Biochemist: The target is an EF-hand domain-containing protein from Bilateria, possibly just one domain of it, and the binder is a nanobody.

Target: LLQASRPSSDQWKKSAAKIELNETQKQEIKEAFDLFDVDGSGTIDVKELKIAMRALGFEPKKEEIKKMIAETDKEGIGTISFEEFFAIMSVKMSEKDEKEEILKAFKLFDDDDTGSISLNNIKRVAKELGENLTDDELQEMLDEADHDGDGEINKEEFLKMMQKTTLY

Starting nanobody: QVQLVESGGGLVQAGGSLRLSCAASGSIELINSMGWYRQAPGKERELVAAISSSGRRTYYADSVKGRFTISRDNAKNTVYLQMNSLKPEDTAVYYCAALVALLFSEYWGQGTQVTVSS

The predicted pose of the binder on its target:
């Protein structure tokens, strides 16, 4: 019905503004931040950003850290506020949750565990859902997702396709 | 098959609260997200709130942000919409919806009327 907004570097700011984390997630972010805000100033040294993110289970690359600092510490003070850290981590947690949900769905389609989704896998799921899709319609769906043309959908292709479709 | 059954609608005075429920059954493992839409007479159906299957990602329309809360109870396969500080403008039929994205399949409940009197 509605197509999902595709994520991009510019979209992460909009996603953070829309995301409402549960209270457990909010507390986890605060606890990670507080480990490095030793003087209670409400800020942490940018040198601690990578380690703080690791406390939340992320392994950011060097370029990601530089980009985050450039976008949040425009004055070059060398610190990041809790609000800035929270915005970054809210987006990162949402992206991780989305990927985990999509990969669970992949496993449900790939029930013969071949590592990819075949036309037969899609037909099985369509039948279980009671969808009266023709073989031509199912093949069209497969072809649209099958970017490398091998006749099946791998995890990367599935992830990209699923990220285009959400209720919001 | 995916079936959705809404409940909890009714008549309430402005400033009041209601909680809508949407119980899902059938092939619920295949659902990627669920949400609530509403449709007032003469208007297009609009998305109000949505929640991911894990419950960790949510969306709210600007008109309801801060007043409505979507949540889910995975043990009951039920999604809730807590509607606080209700306004006459919130009067509509509220529909529960579920999406299975790979097939572009959308499943809808029958709708439940919410009426907010001034």
């Amino acid at each position: 019905l509605l197509q999902a907004s595709r994520p991009s570097s510019d979209q992460w700011k909009k996603s953070a503004a829309k995301i409402e984390l549960n209270e457990t997630q909010k507390q986890e972010i605060k606890e990670a931040f507080d480990l490095f805000d030793v003087d209670g100033s409400g800020t942490i040294d940018v040198k601690e950003l990578k380690i703080a993110m690791r406390a939340l289970g992320f392994e950011p690359k060097k370029e990601e850290i530089k980009k985050m600092i450039a976008e949040t510490d425009k004055e070059g003070i060398g610190t990041i506020s809790f609000e800035e850290f929270f915005a970054i981590m809210s987006v990162k947690m949402s992206e991780k949750d989305e990927k985990e949900e999509i990969l669970k769905a992949f496993k449900l389609f790939d029930d013969d565990d071949t590592g990819s989704i075949s036309l037969n896998n899609i037909k099985r799921v369509a039948k279980e859902l009671g969808e009266n899709l023709t073989d031509d319609e199912l093949q069209e769906m497969l072809d649209e997702a099958d970017h490398d043309g091998d006749g099946e959908i791998n995890k990367e292709e599935f992830l990209k396709m699923m990220q285009k479709t959400t209720l919001y | 098959q995916v079936q959705l059954v809404e409940s909890g609608g009714g008549l309430v005075q402005a400033g009041g609260s209601l909680r809508l429920s949407c119980a899902a059954s059938g092939s619920i493992e295949l659902i990627n997200s669920m949400g609530w839409y509403r449709q007032a007479p003469g208007k297009e159906r609009e998305l109000v709130a949505a929640i991911s299957s894990s419950g960790r990602r949510t969306y709210y329309a600007d008109s309801v942000k801060g007043r409505f809360t979507i949540s889910r109870d995975n043990a009951k396969n039920t999604v809730y919409l807590q509607m606080n500080s209700l306004k006459p403008e919130d009067t509509a039929v509220y529909y529960c919806a579920a999406l299975v994205a790979l097939l572009f399949s959308e499943y809808w409940g029958q709708g439940t009327q919410v009426t907010v009197s001034s």

Where is the site?

Structural biologist: It spans helices and loops, with a hydrophobic patch around the target's Phe109 and Phe158 and an acidic stretch from Asp97 to Glu101. The complexes are modelled and the outcomes predicted from them, so neither is measured. Numbering is sequential along each chain, not an antibody scheme.

Biochemist: The first trial changes the binder's glutamate 29 to arginine and leucine 30 to tyrosine, in CDR1. What happens?

Structural biologist: Glu29 grazes target Leu108, while Leu30 rests against Leu108, Val125 and Leu129. The variant scores above the start and becomes the current lead. Tyr30 keeps those contacts and hydrogen-bonds to target Arg124 and Glu128. Arg29 forms a salt bridge with Glu128, though it lies near the positive Arg124. Either substitution could help by engaging the patch's charged rim.

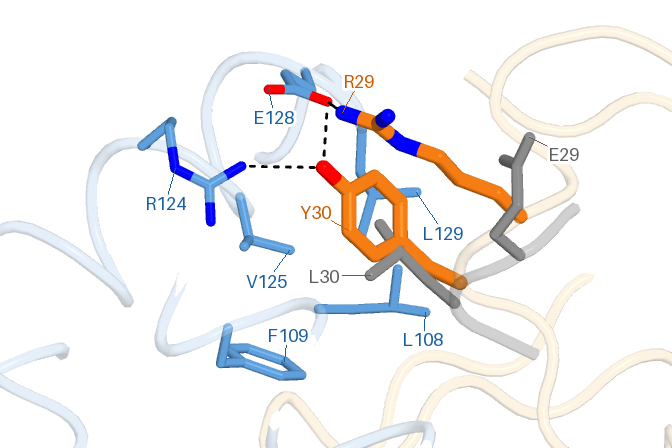
Leucine 30 to tyrosine and glutamate 29 to arginine, with old side chains gray, new ones orange and target residues, including Arg124 and Glu128, blue. The close-ups each come from a single predicted structure, whose polar contacts are dashed; the text counts only contacts that most of the models share.

Biochemist: What about arginine 57 to glutamine in CDR2, with leucine 103 to proline in CDR3?

Structural biologist: Arg57 pairs with target Glu101, and Leu103 touches Val125 and Ala126. This design is less likely to bind, by the model. Gln57 hydrogen-bonds to the target's Ser94 backbone but cannot form the salt bridge, and Pro103 meets Thr165 instead. Lost charge pairing or lost packing could be responsible.

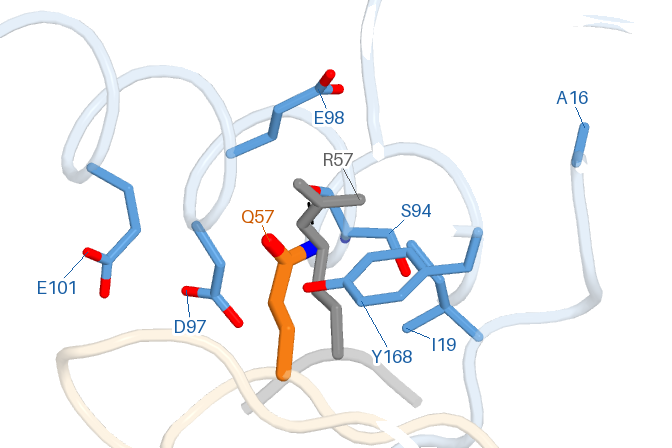
Arginine 57 to glutamine, with target Ser94, Asp97 and Glu101.

Biochemist: And arginine 56 to lysine in CDR2, with phenylalanine 104 to tryptophan in CDR3?

Structural biologist: Arg56 forms a salt bridge with target Asp97, and Phe104 touches Thr165. The result scores about level with the current lead, which stays. Lys56 pairs with target Glu100 and Trp104 still meets Thr165, so similar chemistry seems to do similar work.

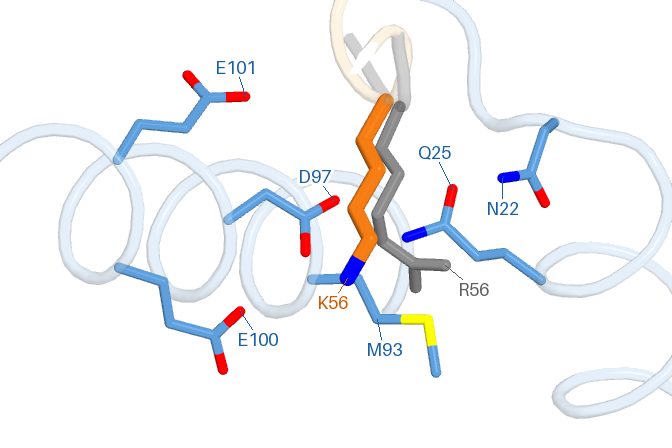
Arginine 56 to lysine, with target Asp97 and Glu100.

Biochemist: How does tyrosine 59 to arginine fare, in CDR2?

Structural biologist: Tyr59 lies against target Ser15 and Lys18. Predicted binding is about unchanged, and the substitution is not kept. Arg59 reaches target Ala17 and Tyr168, apparently an even trade.

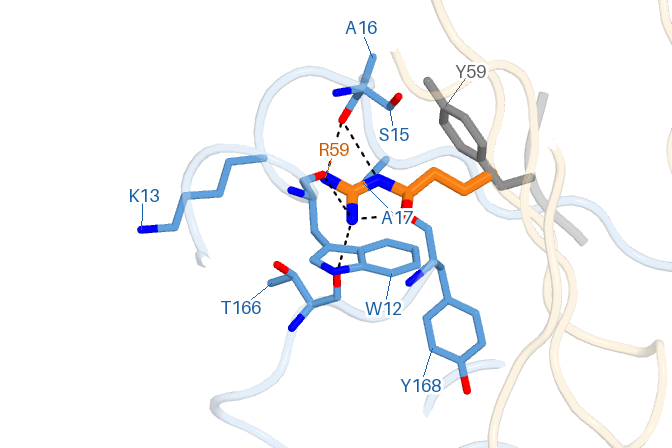
Tyrosine 59 to arginine, with target Ser15, Ala17 and Tyr168.

Biochemist: Next come serine 33 to asparagine, tyrosine 59 to histidine and valine 100 to isoleucine, one in each CDR.

Structural biologist: On the target, Ser33 touches Tyr168, Tyr59 touches Ser15 and Lys18, and Val100 touches Leu129. The model makes this design more likely to bind, so all three carry forward. Asn33 adds target Leu167, His59 meets Ile19 and hydrogen-bonds to the Lys18 backbone, and Ile100 keeps Leu129. The CDR2 backbone also gains hydrogen bonds to target Asn22. The loops may sit better, but no single substitution can take the credit.

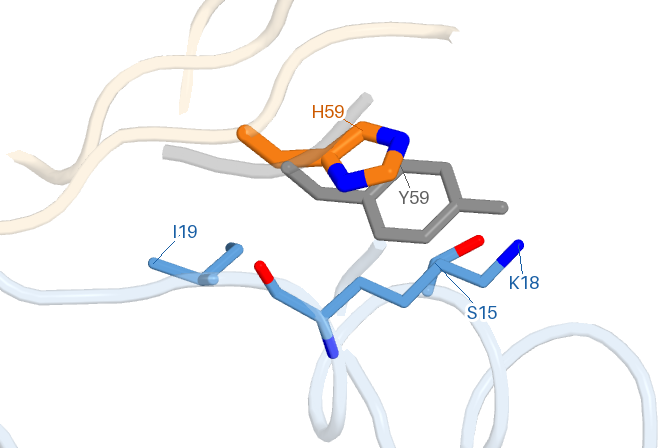
Tyrosine 59 to histidine, with target Ser15, Lys18 and Ile19.

Biochemist: What of serine 27 to aspartate and tyrosine 30 to aspartate in CDR1, plus leucine 102 to isoleucine in CDR3?

Structural biologist: Ser27 bonds to the target's Glu128 backbone, Tyr30 covers the patch's rim, and Leu102 sits among hydrophobic residues around Phe109. The trio scores below the current lead. Asp27 loses its hydrogen bond, Asp30 leaves the rim for target Lys104, and Ile102 no longer reaches Ile117 or Ile122. Any of these losses might matter.

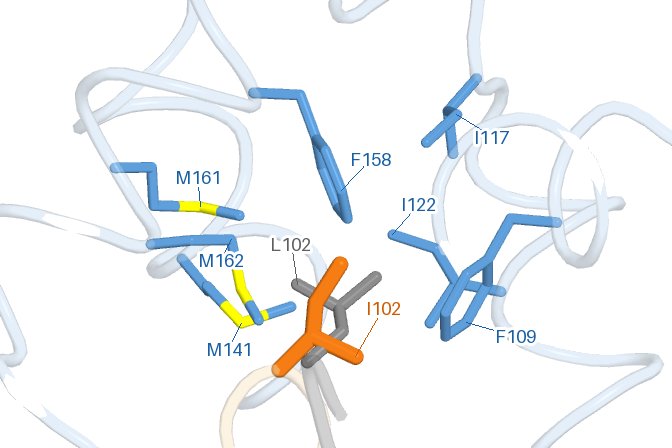
Leucine 102 to isoleucine, with target Phe109, Ile117 and Ile122.

Biochemist: And serine 54 to leucine in CDR2, with phenylalanine 104 to tyrosine?

Structural biologist: Ser54 hydrogen-bonds to target Glu101, while Phe104 touches Met162 and Thr165. Binding is predicted to be less likely. Leu54 puts a nonpolar group against that carboxylate, and Tyr104 meets Met161 and Thr165. The missing hydrogen bond is a plausible cause, though the tyrosine may contribute.

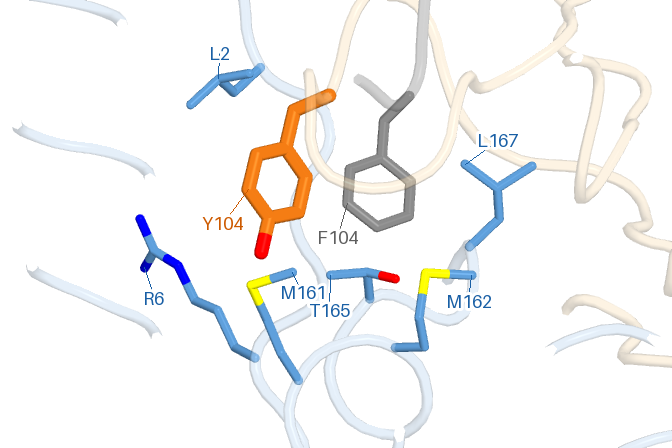
Phenylalanine 104 to tyrosine, with target Met161, Met162 and Thr165.

Biochemist: What follows from methionine 34 to alanine, histidine 59 to glutamate and glutamate 106 to serine?

Structural biologist: Met34 in CDR1 has no consistent target contact, His59 touches target Lys18 and Ile19, and Glu106 in CDR3 touches Trp12. The variant scores below the current lead. The new side chains hardly reach the target, and the nanobody shifts, losing bonds from its Ser27 and Arg29 to target Glu128. Residue 34 usually faces a nanobody's core, so shrinking it might also unsettle CDR1.

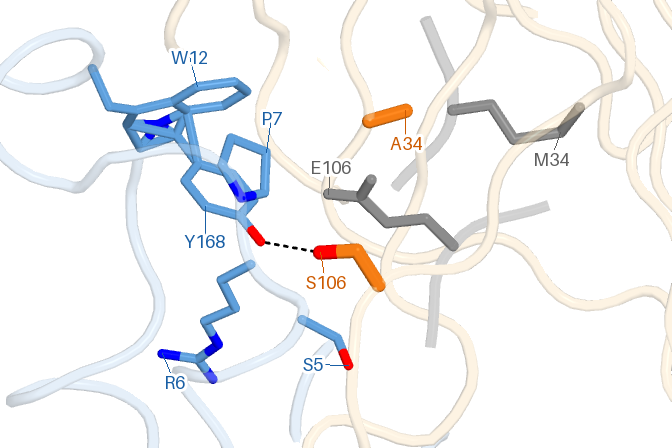
Glutamate 106 to serine and methionine 34 to alanine, with target Arg6, Trp12 and Tyr168.

Biochemist: How about serine 105 to valine, in CDR3?

Structural biologist: Ser105 hydrogen-bonds to target Glu131. The variant is about as likely to bind, by the model, and serine stays. Val105 rests against Glu131, suggesting that this hydrogen bond is dispensable.

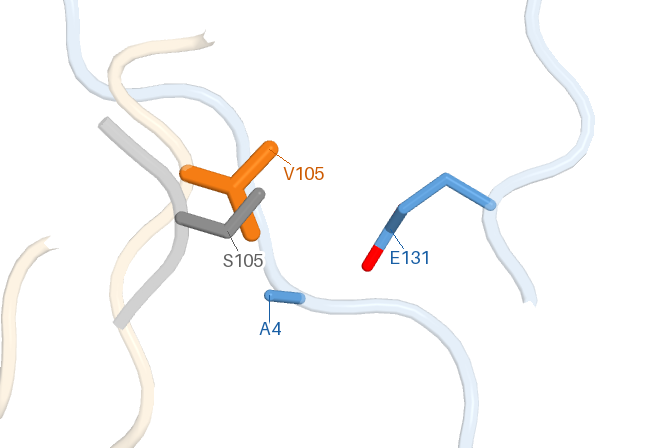
Serine 105 to valine, with target Ala4 and Glu131.

Biochemist: And leucine 99 to valine, in the same loop?

Structural biologist: Leu99 touches target Tyr168. The two designs score about alike, so the current lead stands. Val99 touches target Leu167 instead, probably exchanging one modest hydrophobic contact for another.

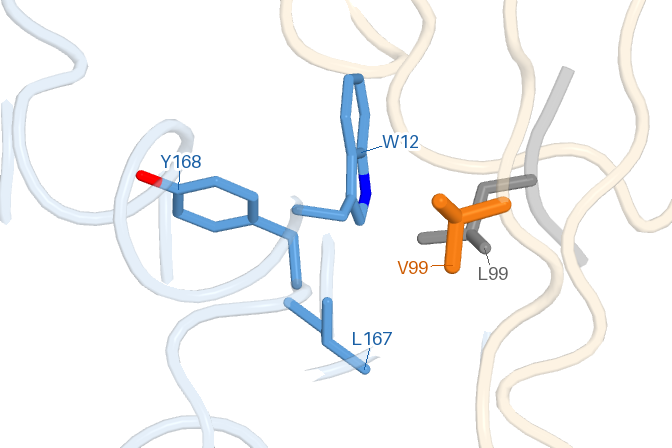
Leucine 99 to valine, with target Leu167 and Tyr168.

Biochemist: What about leucine 99 to aspartate?

Structural biologist: Again Leu99 starts against target Tyr168. This variant scores above the current lead and replaces it. Asp99 touches Leu167, as valine does, so that contact doesn't explain the gain. Elsewhere, binder Leu47 and His59 meet target Tyr168 and binder Thr58 bonds to the Glu20 backbone, while some other CDR2 contacts disappear. The benefit may come from that rearrangement.

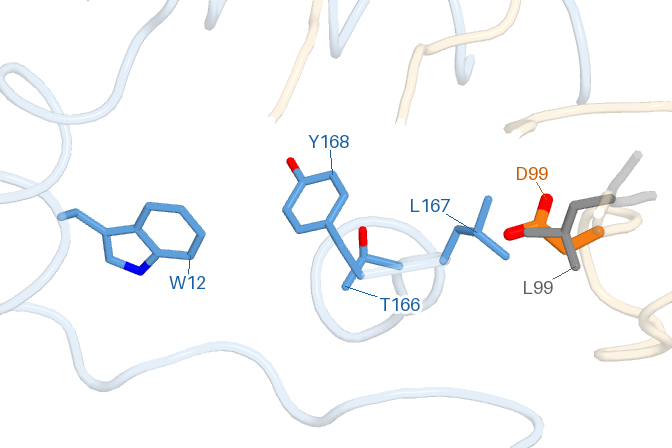
Leucine 99 to aspartate, with target Thr166, Leu167 and Tyr168.

Biochemist: How does tyrosine 107 to methionine do, in CDR3?

Structural biologist: Tyr107 hydrogen-bonds to target Glu131. By the model, the variant is less likely to bind. Met107 only brushes Glu131, and binder contacts with target Met162, Leu167 and Tyr168 are lost too. The tyrosine's hydroxyl may help hold the loop in place.

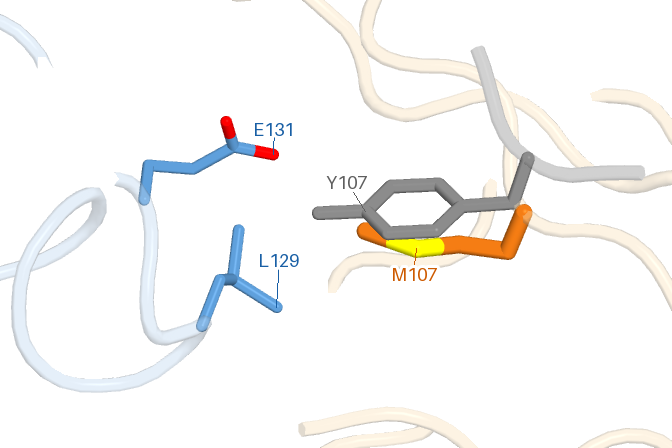
Tyrosine 107 to methionine, with target Leu129 and Glu131.

Biochemist: And arginine 57 to serine?

Structural biologist: Arg57 lies along target Ser94, Asp97 and Glu98 and pairs with Glu101. The variant scores far below the current lead. Ser57 merely grazes target Glu20 and Tyr168. As the only substitution, it suggests that the acidic helix needs arginine's reach and positive charge.

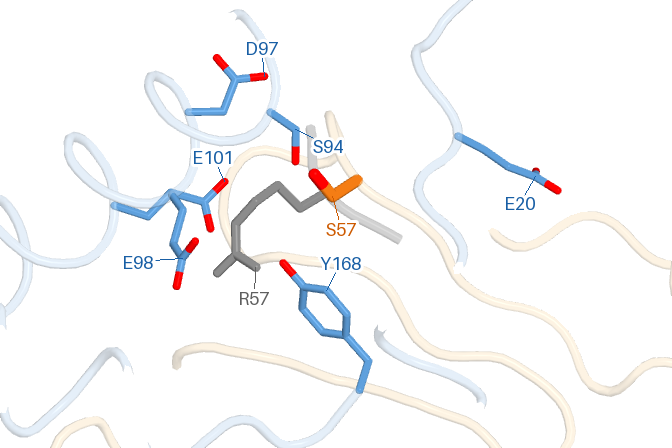
Arginine 57 to serine, with target Asp97, Glu98 and Glu101.

Biochemist: What about arginine 57 to threonine with histidine 59 to isoleucine?

Structural biologist: Arg57 has those same contacts, and His59 touches target Tyr168. The model rates binding far less likely. Both new residues rest on Tyr168, and Ile59 adds Leu167. That packing apparently cannot replace arginine's hold on the acidic helix, although isoleucine's own effect is unknown.

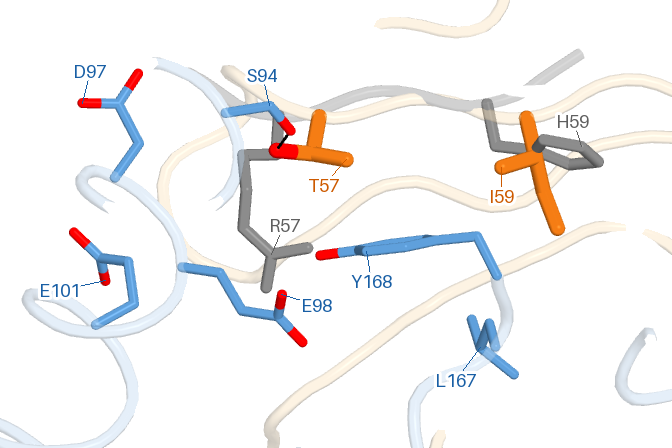
Arginine 57 to threonine and histidine 59 to isoleucine, with target Glu101, Leu167 and Tyr168.

Biochemist: And leucine 102 to valine with phenylalanine 104 to tyrosine?

Structural biologist: Leu102 fills a target pocket of Phe109, Ile117, Ile122, Ile153, Phe158 and Met161, while Phe104 touches Met161 and Thr165. The pair scores below the current lead. Val102 misses the isoleucines, and Tyr104 keeps only Thr165. An underfilled pocket is a likely reason, but the two effects aren't separated.

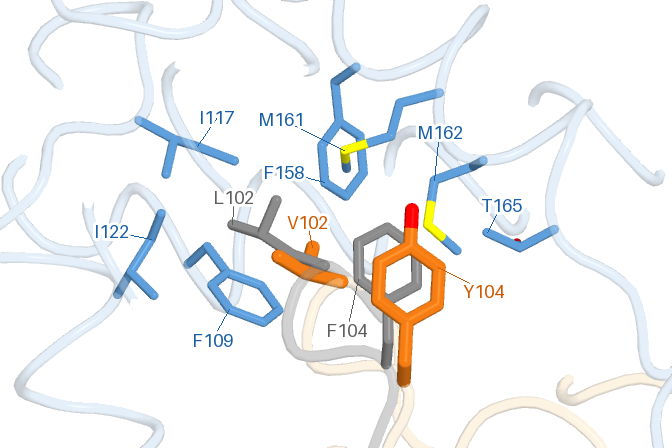
Leucine 102 to valine and phenylalanine 104 to tyrosine, with target Phe109, Ile122 and Met161.

Biochemist: How about glycine 35 to threonine in CDR1, with serine 53 to glutamate in CDR2?

Structural biologist: Gly35 only skims target Leu167, as Ser53 does Glu101. Binding is less likely, by the model. Glu53 gains a salt bridge with target Lys104, but Thr35 makes no lasting contact, and binder Tyr37 loses its bond to the Leu167 backbone. Added bulk at 35, or negative charge near Glu101, might outweigh the gain.

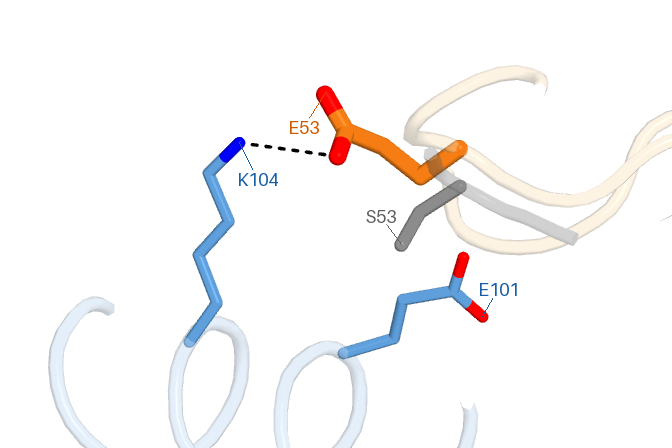
Serine 53 to glutamate, with target Glu101 and Lys104.

Biochemist: What of arginine 57 to aspartate, leucine 102 to methionine and phenylalanine 104 to tyrosine?

Structural biologist: The old residues engage the target's acidic helix, its pocket, and Met161 with Thr165, respectively. This design scores far below the current lead. Asp57 bonds to target Ser94 but sits near the negative Asp97. Met102 keeps most pocket contacts, and Tyr104 loses Met161. Charge reversal is the likeliest cause, given the other trials at 57, though it isn't isolated.

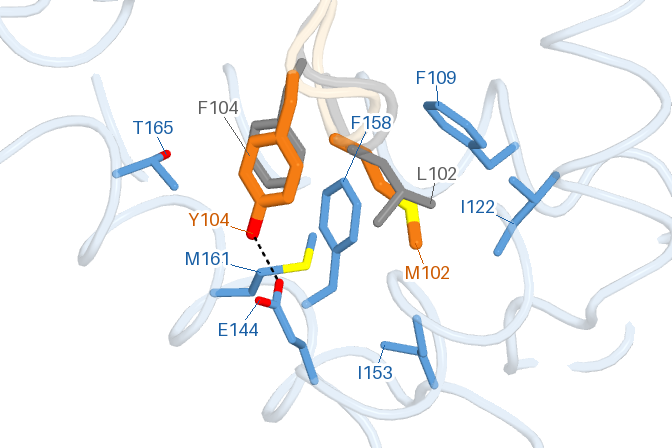
Leucine 102 to methionine and phenylalanine 104 to tyrosine, with target Phe109, Phe158 and Thr165.

Biochemist: And tyrosine 30 to leucine, restoring the starting residue?

Structural biologist: Tyr30 lies against target Leu108, Val125 and Leu129 and bonds to Arg124 and Glu128. The reversion is far less likely to bind, by the model. Leu30 keeps the hydrophobic contacts and adds Phe109, but the hydrogen bonds vanish and the nanobody shifts. Tyrosine probably anchors this orientation by combining packing with polar bonds.

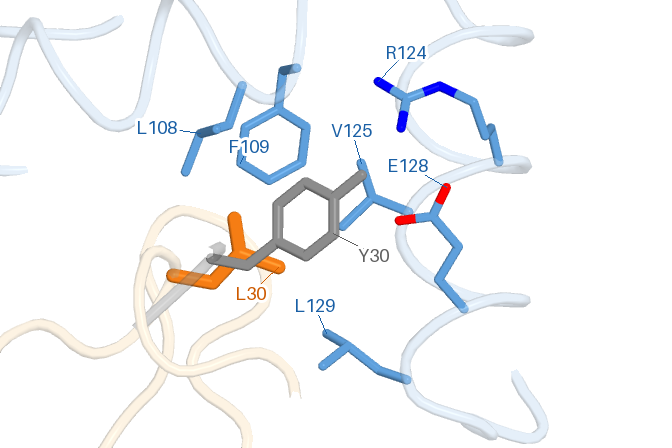
Tyrosine 30 to leucine, with target Leu108, Arg124 and Glu128.

Biochemist: Which design is best overall?

Structural biologist: The one carrying Arg29, Tyr30, Asn33, His59, Asp99 and Ile100. It scores far above the start, and its interface is predicted with moderate confidence.

Final nanobody: QVQLVESGGGLVQAGGSLRLSCAASGSIRYINNMGWYRQAPGKERELVAAISSSGRRTHYADSVKGRFTISRDNAKNTVYLQMNSLKPEDTAVYYCAADIALLFSEYWGQGTQVTVSS

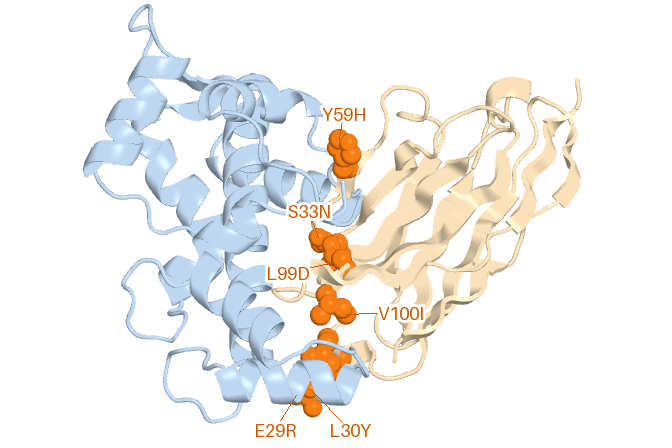
The final complex, with the target pale blue, the binder pale orange and side chains that differ from the start as orange spheres.

Biochemist: So what does this target want from a binder?

Structural biologist: The predictions most clearly favor tyrosine at binder position 30, where hydrophobic surface meets target Arg124 and Glu128, and arginine at 57, along the acidic helix. They also favor binder Tyr107 bonding to target Glu131 and, for less obvious reasons, aspartate at 99. Combined substitutions give weaker support for the binder's Leu102 filling the pocket, hydrophobic Leu103 and Phe104 beside it, and Ser54 offering a hydroxyl to target Glu101. Position 105 tolerates valine, and 59 accepts several side chains. The predictions argue against removing or reversing the charge at 57, giving up the ring and hydroxyl at 30 and, more tentatively, shortening the reach of 102.